Target, a DUF3892 domain-containing protein from Aquabacterium sp. (possibly a single domain of it): MSSYLVTEVSWSTHKSRVERIKWAPIAAPINGTVFDGELQVADVNDALAALARGDDVYARRYVDDPQVTPTRLRRVVNKQGHEVLESAEPSHPLTDLPEF

Starting antibody Fv: VH: QVQLQQSGGGLVQPGGSMKIFCAASGFSFSTNSADWVRQSPEKGLEWVAEIGSDSLYGETYYAESVKGRFTITRDDSKSRMSLQMNSLRAEDTGIYYCSGKKDSPYYWGQGTTVTVSS VL: DIQLTQTPLSLPVSLGDQASISCRSSQSYSKNGRKIYIHWYLQKPGQSPKLLIYKTSNRVSGVPDRFSGSGSGTDFTLKISSVEAEDLGVYFCSQDLFPITFGGGTKLEIK

Predicted starting complex, target first:
Amino acid sequence: MSSYLVTEVSWSTHKSRVERIKWAPIAAPINGTVFDGELQVADVNDALAALARGDDVYARRYVDDPQVTPTRLRRVVNKQGHEVLESAEPSHPLTDLPEF
Amino acid sequence: QVQLQQSGGGLVQPGGSMKIFCAASGFSFSTNSADWVRQSPEKGLEWVAEIGSDSLYGETYYAESVKGRFTITRDDSKSRMSLQMNSLRAEDTGIYYCSGKKDSPYYWGQGTTVTVSS
Amino acid sequence: DIQLTQTPLSLPVSLGDQASISCRSSQSYSKNGRKIYIHWYLQKPGQSPKLLIYKTSNRVSGVPDRFSGSGSGTDFTLKISSVEAEDLGVYFCSQDLFPITFGGGTKLEIK
């Protein structure tokens, strides 16, 4: 079981959902955590696959408190029956992340 | 180097049909969503349709003015996107461009003229 | 839909003049809270639009540094510090939140 932190997102041209992410594995689910690897650009399906395996995927929170818990992400099935990446915390949506 | 090469187009009567094509090199429709945009003197540049990448399950979207009449498709084995246009109207006349985003910058094809006239 | 209003519609200049083109959006964010970014294109007669500036201020590689983009919120500007003959044509702003929309264009032309 692994944990990953997403720092940035790239939206589809339709702009309705995340298509690509920048992420890396992490040792601890804290916002100021040290990465256990390099930040890499990946397809959103890599995060969805990680979640399907039972790994945890978080979104970075851009606040001046490294001890804060980063935002948990989840798989959601949309109205077309497709899996999408979504924040599990409505107060901290994926629109809070920087776009690349 | 990204290139989007268009083909098809020409003159068609109202009520007729036409298919136009966009062939890509250096750009893959399976990994990047792509669009059709048309240009006319009356309406300027107007978005027409989009087809999603594989991570978006190839979902399609249409402008309300063309919904039900136009169908966007792609053939990844030929590196090609197509727009089937049915029940054409005079207001569909214009230059049709394919466009795609790879990371941040947009790339455009050279344009294909579609003229709907008696 | 996000409307983009360009001004002026026509901008007559002499070579060497500074030119400034405005794009105003009807919204500063999408329904789901995503920020608006403006892209700038130049279209010369008989050609497709060519991207000059993406995400408001980033010059495409090979675009001369006399072109600059700026703005935030609903107000965005393209500036040309010293107009050259190859800069003449029609400039469009666009935004790529769904649905993609374009400004009406600004024709940069010689007085």
């Amino acid at each position: 079981m692994s944990s990953y932190l997403v720092t940035e997102v790239s939206w589809s041209t339709h702009k309705s959902r995340v298509e690509r992410i920048k992420w890396a594995p992490i040792a601890a689910p804290i916002n100021g955590t040290v990465f256990d690897g390099e930040l890499q650009v990946a397809d959103v399906n890599d995060a969805l696959a990680a979640l399907a395996r039972g790994d945890d995927v978080y979104a970075r929170r851009y606040v001046d408190d490294p001890q804060v818990t980063p935002t948990r992400l989840r798989r959601v099935v949309n109205k077309q029956g497709h899996e999408v990446l979504e924040s599990a915390e409505p107060s901290h949506p994926l629109t809070d992340l920087p776009e690349f | 180097q990204v290139q989007l090469q268009q083909s098809g187009g020409g003159l068609v009567q109202p009520g007729g049909s036409m298919k136009i094509f966009c062939a890509a090199s250096g750009f893959s429709f399976s990994t990047n969503s792509a669009d059709w945009v048309r240009q006319s003197p009356e309406k300027g540049l107007e978005w027409v349709a989009e087809i999603g990448s594989d991570s978006l399950y190839g979902e399609t979207y249409y402008a309300e003015s063309v919904k039900g009449r136009f169908t966007i498709t792609r053939d990844d084995s030929k590196s090609r996107m197509s727009l089937q246009m049915n029940s054409l109207r005079a207001e569909d006349t214009g230059i049709y461009y394919c466009s795609g985003k790879k990371d941040s910058p947009y790339y455009w094809g050279q344009g294909t003229t579609v003229t709907v006239s008696s | 839909d996000i409307q983009l209003t360009q001004t002026p519609l026509s901008l007559p200049v002499s070579l060497g003049d500074q030119a400034s083109i405005s794009c105003r959006s009807s919204q500063s964010y999408s329904k789901n809270g995503r920020k608006i970014y403006i892209h700038w294109y130049l279209q010369k007669p008989g050609q497709s639009p060519k991207l000059l500036i993406y995400k408001t201020s980033n010059r495409v590689s090979g675009v001369p540094d006399r072109f600059s983009g700026s703005g935030s919120g609903t107000d965005f500007t393209l500036k040309i510090s010293s107009v050259e003959a190859e800069d003449l044509g029609v400039y469009f702003c666009s935004q790529d939140l769904f649905p993609i929309t374009f400004g009406g264009g600004t024709k940069l032309e010689i007085k």

The site centred on the target's Ser12–Arg17 loop and the flanking strand residues Trp11, Glu19 and Arg20. Around these lay His82 and Glu83 on another strand, Thr95 in a helix, and Glu99 and Phe100 at the C-terminal end. In the starting Fv, CDR-H2 met Ser12, Thr13, His14, Arg17, Glu19 and His82, CDR-H3 paired with Arg20, and the light chain gathered around Lys15 and reached Glu99.

Antibody residues carry H: or L: and are numbered sequentially along each chain, while target residues have no prefix. All structures and binding outcomes here came from computation, and none was measured.

## Design 1

H:Glu50Phe, H:Glu59Gln and H:Lys101Arg on the binder: predicted binding went down relative to the starting Fv, the initial lead. The variant could not be placed reliably, so only the old contacts offered clues. In CDR-H2, H:Glu50 had hydrogen-bonded to Thr13, which a phenyl ring cannot do, and H:Glu59 had formed a salt bridge with Arg17, which needs the charge that glutamine lacks. Arginine at H:101 retained a positive charge where the lysine had sat close to Lys15. Any of these could have contributed.

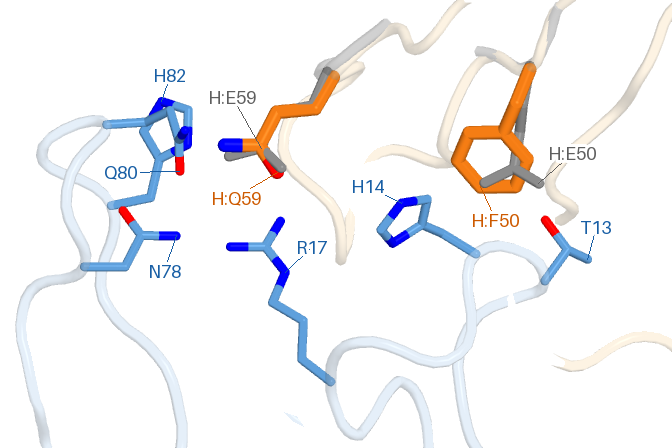
H:Glu59Gln and H:Glu50Phe laid onto the earlier pose near Thr13, His14, Arg17 and His82, with old side chains gray, new ones orange and target residues blue. Throughout, dashed lines are the polar contacts of just the one model drawn; the text goes by what most predictions agree on, which may be fewer bonds.

## Design 2

Engineered into the current lead, H:Leu56Arg, H:Tyr57Phe and L:Leu97Asn were predicted to loosen binding. No dependable pose emerged. H:Leu56 had rested against Ser12, Arg17 and Glu19, H:Tyr57 against His82, and L:Leu97 against Lys15. An arginine beside Arg17 may have been repelled, and swapping leucines for polar residues may have cost packing.

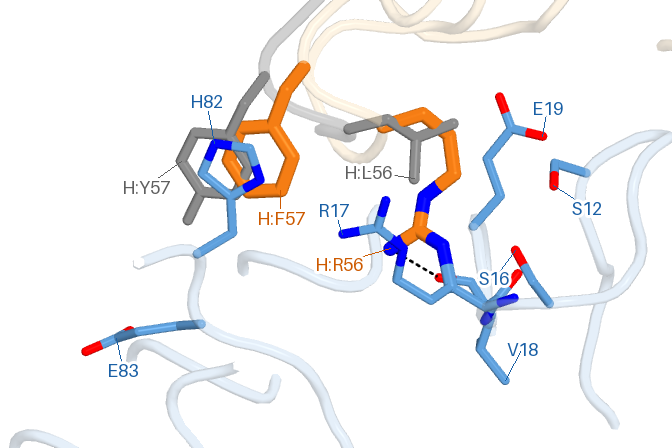
H:Leu56Arg and H:Tyr57Phe, shown with Ser12, Arg17, Glu19 and His82.

## Design 3

For the H:Thr31Glu, H:Lys101Glu and L:Arg34Gln variant, the modelled interface bound worse than the current lead's. Its placement was uncertain. Reversing the H:101 charge near Lys15 looked reasonable on paper, but H:Glu31 put an acid close to Glu19. Meanwhile L:Arg34 in CDR-L1 had packed against Trp11, Lys15 and Thr95 and paired with Glu99. Losing that long, charged side chain may have outweighed any benefit.

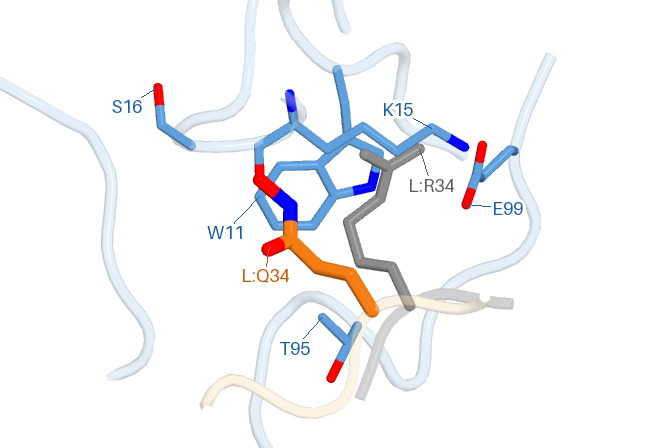
L:Arg34Gln among Trp11, Lys15, Thr95 and Glu99.

## Design 4

H:Glu50Asp on the binder: computed binding went up, and this became the current lead. Glutamate had hydrogen-bonded to Thr13 and lain against both Thr13 and His14. Aspartate, one methylene shorter, gave up Thr13 and hydrogen-bonded to His14 while still packing against it. The H:Thr31 backbone also gained a hydrogen bond to Arg20, so the shorter acid may have let the heavy chain settle a little differently.

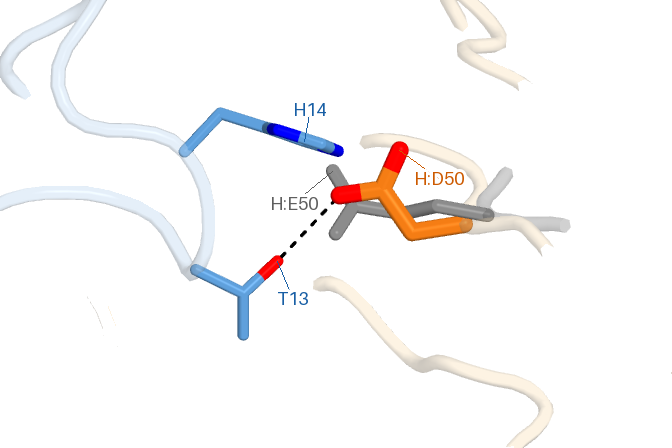
H:Glu50Asp beside Thr13 and His14.

## Design 5

Introduced into the current lead, H:Thr31Ser was predicted to weaken binding. This CDR-H1 residue lost its backbone hydrogen bond to Arg20 and only grazed Glu19 and Arg20. H:Tyr57 also lost a bond to the Glu83 backbone, and new light-chain contacts with Lys15 did not make up the difference. Threonine's branched side chain may have helped position the backbone in this particular lead.

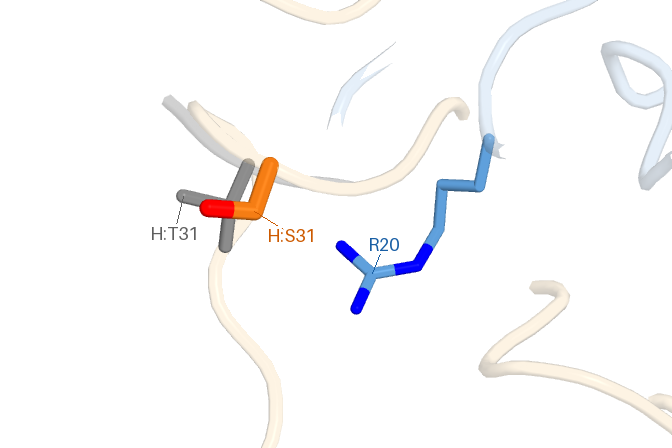
H:Thr31Ser next to Arg20.

## Design 6

For the H:Tyr57Asn variant, predicted binding was worse than for the current lead. Tyrosine had packed against His82 and hydrogen-bonded to the Glu83 backbone. Asparagine still touched His82 and made hydrogen bonds to it and Arg17, but the Glu83 bond disappeared, as did the one between H:Thr31 and Arg20. The ring's reach and surface were probably worth more than the new polar contacts.

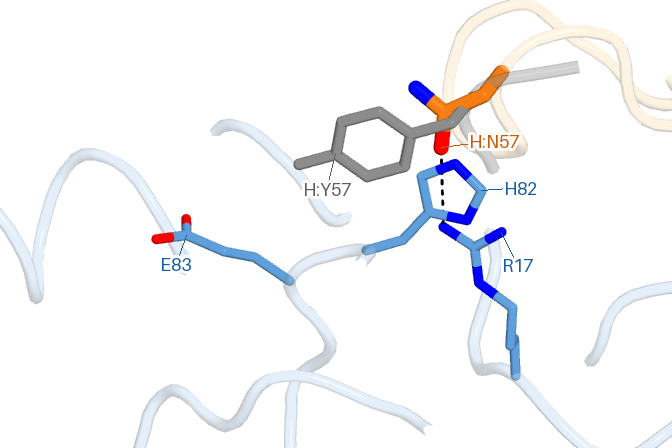
H:Tyr57Asn with Arg17, His82 and Glu83.

## Design 7

H:Asn32Tyr, H:Tyr57Asn and L:Pro99Gly on the binder: predicted binding stayed about level, and the current lead was kept. H:Asn57 again lacked the Glu83 bond. H:32 traded a hydrogen bond to Arg20 for ring packing against it. In CDR-L3, proline had made no lasting contact, whereas glycine, which is flexible and has a backbone NH, formed a main-chain hydrogen bond with Thr13. L:Tyr37 and L:Lys55 also gained contacts with Glu99. Since H:Tyr57Asn alone had been unfavorable, the other two substitutions together apparently offset it.

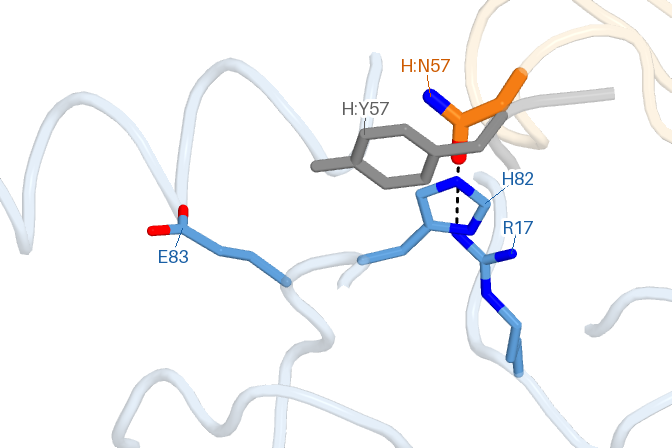
H:Tyr57Asn in the triple variant, near Arg17, His82 and Glu83.

## Design 8

Built into the current lead, H:Ser55Ala, L:Asn32Phe and L:Tyr37Leu were predicted to loosen binding sharply. The complex had no trustworthy pose. H:Ser55 had only skimmed the surface around Glu19 and Asp43–Asn45, and L:Asn32 had hardly reached Thr95, but L:Tyr37 had packed against Glu99. Making both CDR-L1 positions hydrophobic, one of them beside an acid, may have been the problem.

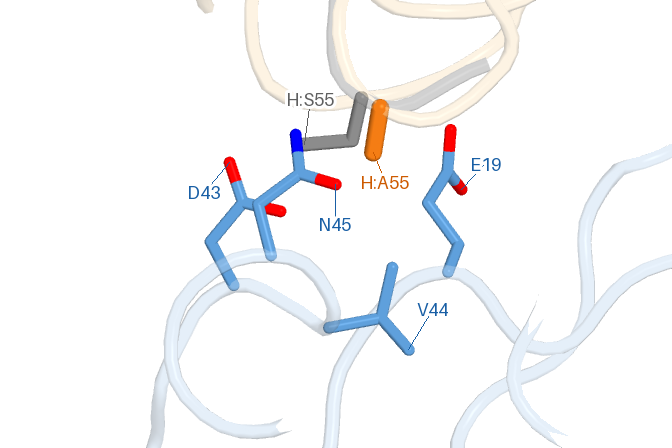
H:Ser55Ala facing Glu19, Asp43, Val44 and Asn45.

## Design 9

For the H:Asn32Tyr, H:Asp50Glu and L:Pro99Gly variant, the modelled interface bound far better, making it the current lead. H:Tyr32 packed against Arg20 where asparagine had hydrogen-bonded, and L:Gly99 again bonded to the Thr13 backbone. The restored H:Glu50 hydrogen-bonded to both Thr13 and His14, whereas aspartate had reached only His14. L:Tyr37 gained a bond to Glu99 and L:Lys55 engaged Phe100, although H:Ser33 lost a backbone bond to Glu19 and H:Leu56 left Arg17.

With H:50 reverted, this was simply the starting Fv plus H:Tyr32 and L:Gly99. That pair therefore accounted for the gain over the start, though their individual shares remained unknown.

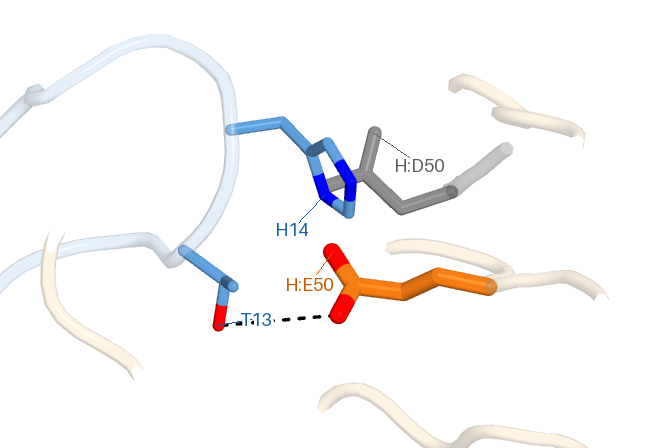
H:Asp50Glu alongside Thr13 and His14.

## Design 10

H:Ser55Ala, L:Tyr29Pro and L:Phe98Gln on the binder: computed binding went up, and all three were carried forward in the new lead. The contacts did not explain why. H:55 stayed at the fringe near Glu19 and Asp43–Asn45, L:29 had no steady partner before or after, and L:98 still only brushed Thr13. An effect on loop shape was possible. H:Ala55 was evidently tolerated here, which cast more suspicion on the light-chain substitutions in design 8.

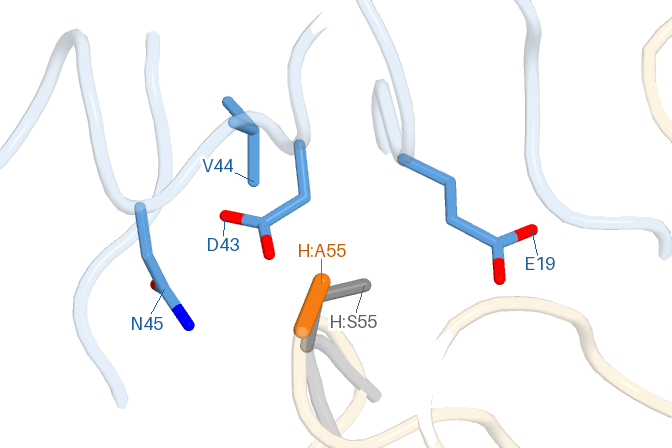
H:Ser55Ala with Glu19 and the Asp43–Asn45 stretch.

## Design 11

Engineered into the current lead, L:Asn58Asp was predicted to leave binding about the same, and it was not kept. Neither residue at this CDR-L2 position held a contact with the target. Nearby L:Lys55 lost its hydrogen bond to the Phe100 backbone, which suggested that this bond was dispensable.

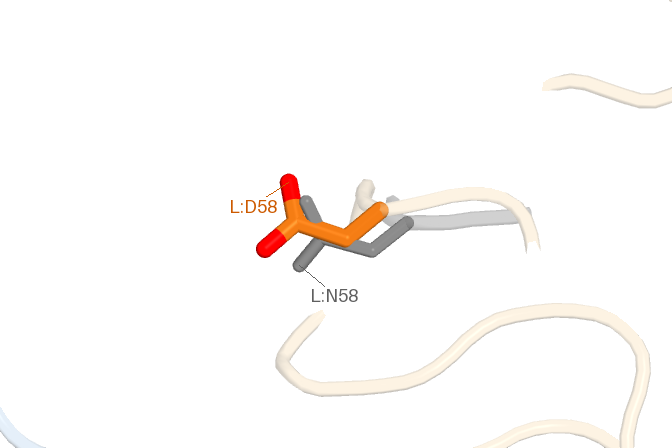
L:Asn58Asp, with no target residue close enough to draw.

## Design 12

For the H:Thr31Ser, L:Asn32Phe and L:Tyr37Leu variant, predicted binding was far worse than for the current lead. No convincing placement was found. H:Thr31 had been only marginally in contact, while L:Asn32 had packed against Ser16 and L:Tyr37 had both packed against and hydrogen-bonded to Glu99. Leucine cannot supply that bond. The CDR-L1 pair from design 8 had thus accompanied a large predicted loss in a second background.

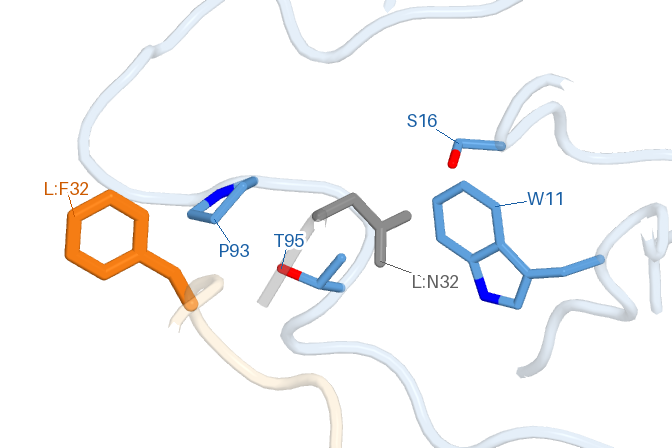
L:Asn32Phe laid onto the earlier pose near Trp11, Ser16, Pro93 and Thr95.

## Design 13

H:Tyr32Trp, H:Glu50Asp and H:Asp103Trp on the binder: predicted binding fell far below the current lead's. H:Trp32 scarcely touched Arg20, where tyrosine had packed. In CDR-H3, H:Trp103 lay against Arg20, Val41 and Phe100 but could not replace the aspartate's salt bridge to Arg20. H:Asp50 kept only its bond to His14, and the L:Gly99 bond to Thr13 vanished. H:Thr31 regained its backbone bond to Arg20, as in design 4, but the weakened hold on Thr13 and the missing charge pair probably mattered more.

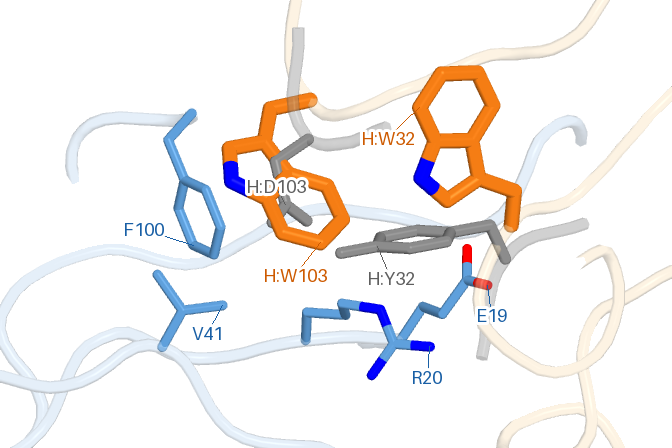
H:Asp103Trp and H:Tyr32Trp around Glu19, Arg20, Val41 and Phe100.

## Design 14

Added to the current lead, H:Leu56Gln, H:Asp103Asn and L:Arg34Lys were predicted to weaken binding greatly. The pose was too uncertain to read. H:Leu56 had packed against Ser12 and Glu19, and glutamine made that spot more polar. Asparagine removed the charge facing Arg20. Lysine kept a charge for Glu99 but lacked the flat guanidinium of the arginine that had lain against Trp11 and Thr95. Modest changes at three separate contacts may have added up.

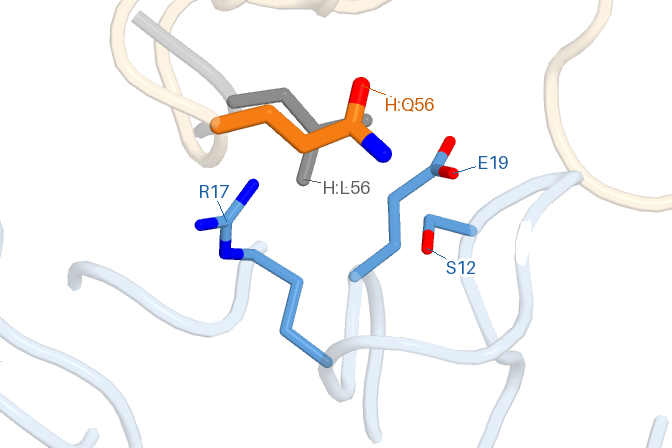
H:Leu56Gln near Ser12, Arg17 and Glu19.

## Design 15

For the H:Thr31Ser, L:Asn32Phe and L:Asn58Asp variant, the modelled interface bound about as well as the current lead, which stayed in place. H:Ser31 remained peripheral, L:Phe32 packed against Ser16 as asparagine had, and L:Asp58 had no steady partner. H:Tyr32 and H:Ser33 gained hydrogen bonds to Arg20 and Glu19 respectively, while those from L:Tyr37 to Glu99 and L:Lys55 to Phe100 were lost.

Design 12 had shared the first two substitutions, so this result pointed to L:Tyr37Leu, alone or with L:Phe32, as the likely cause of that earlier drop.

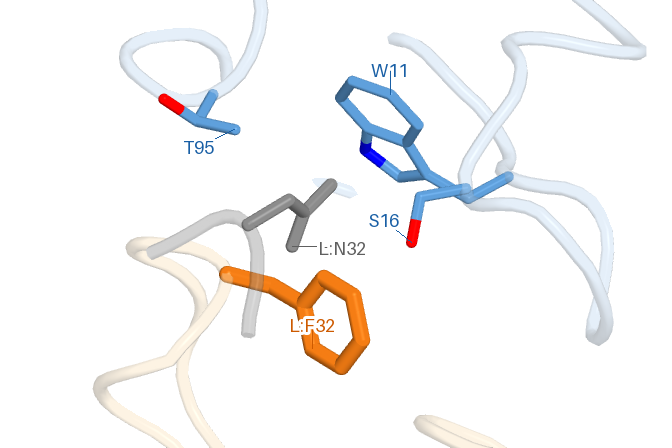
L:Asn32Phe beside Trp11, Ser16 and Thr95.

## Design 16

H:Ser33Tyr, H:Asp103Asn and H:Tyr106Leu on the binder: computed binding went far down against the current lead. The variant had no well-defined pose. H:Ser33 had hydrogen-bonded to Glu19, and a tyrosine may have been too bulky there. H:Tyr106 had made only glancing contact with Thr13. H:Asn103 again removed the charge that had paired with Arg20, a recurring suspect that was never tested alone.

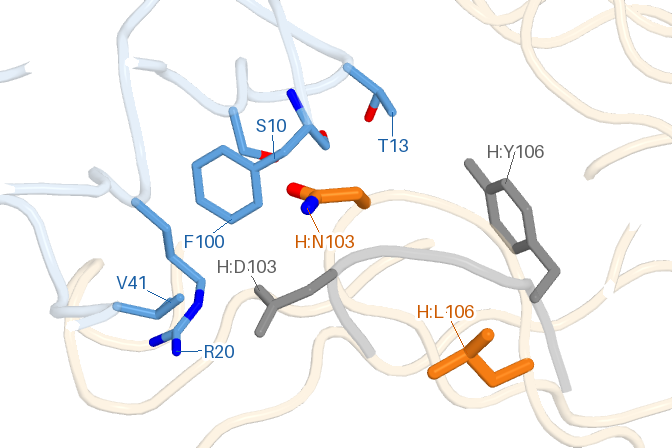
H:Asp103Asn and H:Tyr106Leu laid onto the earlier pose near Thr13, Arg20, Val41 and Phe100.

## Design 17

Engineered into the current lead, L:Tyr37Lys was predicted to preserve binding, and it was not adopted. Tyrosine had hydrogen-bonded to and packed against Glu99, whereas lysine only just reached it. Packing of L:Asn32 against Ser16 and L:Ile100 against Thr13 also lapsed. The tyrosine bond was therefore apparently not essential, and its loss alone could not explain the leucine variants. A polar or positive group may simply suit the surroundings of Glu99 better than a purely hydrophobic one.

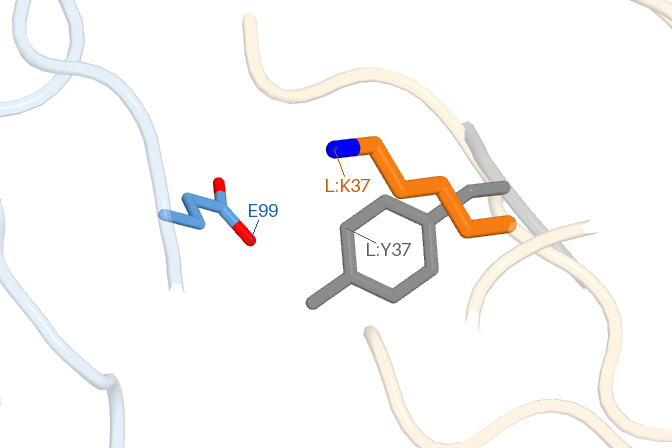
L:Tyr37Lys opposite Glu99.

## Design 18

For the H:Glu50Leu, H:Asp103Ser and L:Asn32Thr variant, predicted binding was far worse than for the current lead. H:Leu50 lost the hydrogen bonds to Thr13 and His14. H:Ser103 hydrogen-bonded to Arg20 but gave up the salt bridge and the packing against Arg20 and Phe100, and L:Thr32 only skirted Ser16 and Thr95. The H:Tyr32 packing and the L:Gly99 backbone bond also disappeared. New light-chain contacts with His14 and Ser16 did not compensate, suggesting that the two acids had helped hold the whole arrangement.

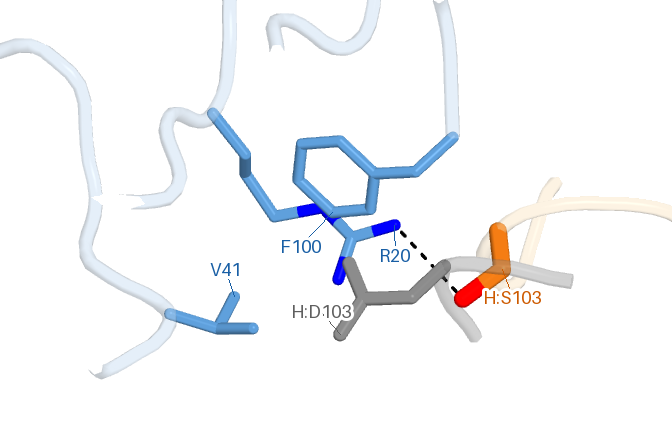
H:Asp103Ser with Arg20, Val41 and Phe100.

## What the predictions favored

The best overall was design 10, which had a confidently modelled interface and was predicted to bind far better than the start. It carried H:Asn32Tyr, H:Ser55Ala, L:Tyr29Pro, L:Phe98Gln and L:Pro99Gly.

Its sequence: VH: QVQLQQSGGGLVQPGGSMKIFCAASGFSFSTYSADWVRQSPEKGLEWVAEIGSDALYGETYYAESVKGRFTITRDDSKSRMSLQMNSLRAEDTGIYYCSGKKDSPYYWGQGTTVTVSS VL: DIQLTQTPLSLPVSLGDQASISCRSSQSPSKNGRKIYIHWYLQKPGQSPKLLIYKTSNRVSGVPDRFSGSGSGTDFTLKISSVEAEDLGVYFCSQDLQGITFGGGTKLEIK

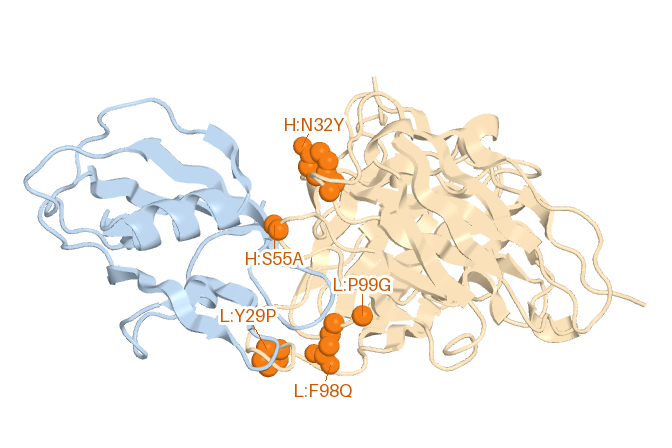
The final complex, with the target pale blue, the binder pale orange and side chains that differ from the start as orange spheres.

The predictions favored holding Thr13 and His14 with an acid at H:50 and a backbone bond from glycine at L:99, with H:Trp47, H:Tyr61 and L:Ile100 packing around them. Aspartate at H:50 was preferred in the starting background, but glutamate reached both residues in the best design. At Arg20, the favored arrangement was a tyrosine at H:32 for packing and an aspartate at H:103 for charge.

Around that core, the best model used serines at H:33 and H:53 to hydrogen-bond to Glu19, leucine at H:56 to pack against it and Ser12, tyrosine at H:57 for His82 and Glu83, and glutamate at H:59 for Arg17. Trp11 and Glu99 were met by arginine at L:34, and either tyrosine or lysine served at L:37.

The predictions argued against shrinking H:57 to asparagine. Less directly, because these substitutions came in groups, they also disfavored neutralizing H:50 or H:103, placing bulkier rings at H:32 or H:33, replacing H:Leu56 or L:Arg34, and putting leucine at L:37 beside Glu99.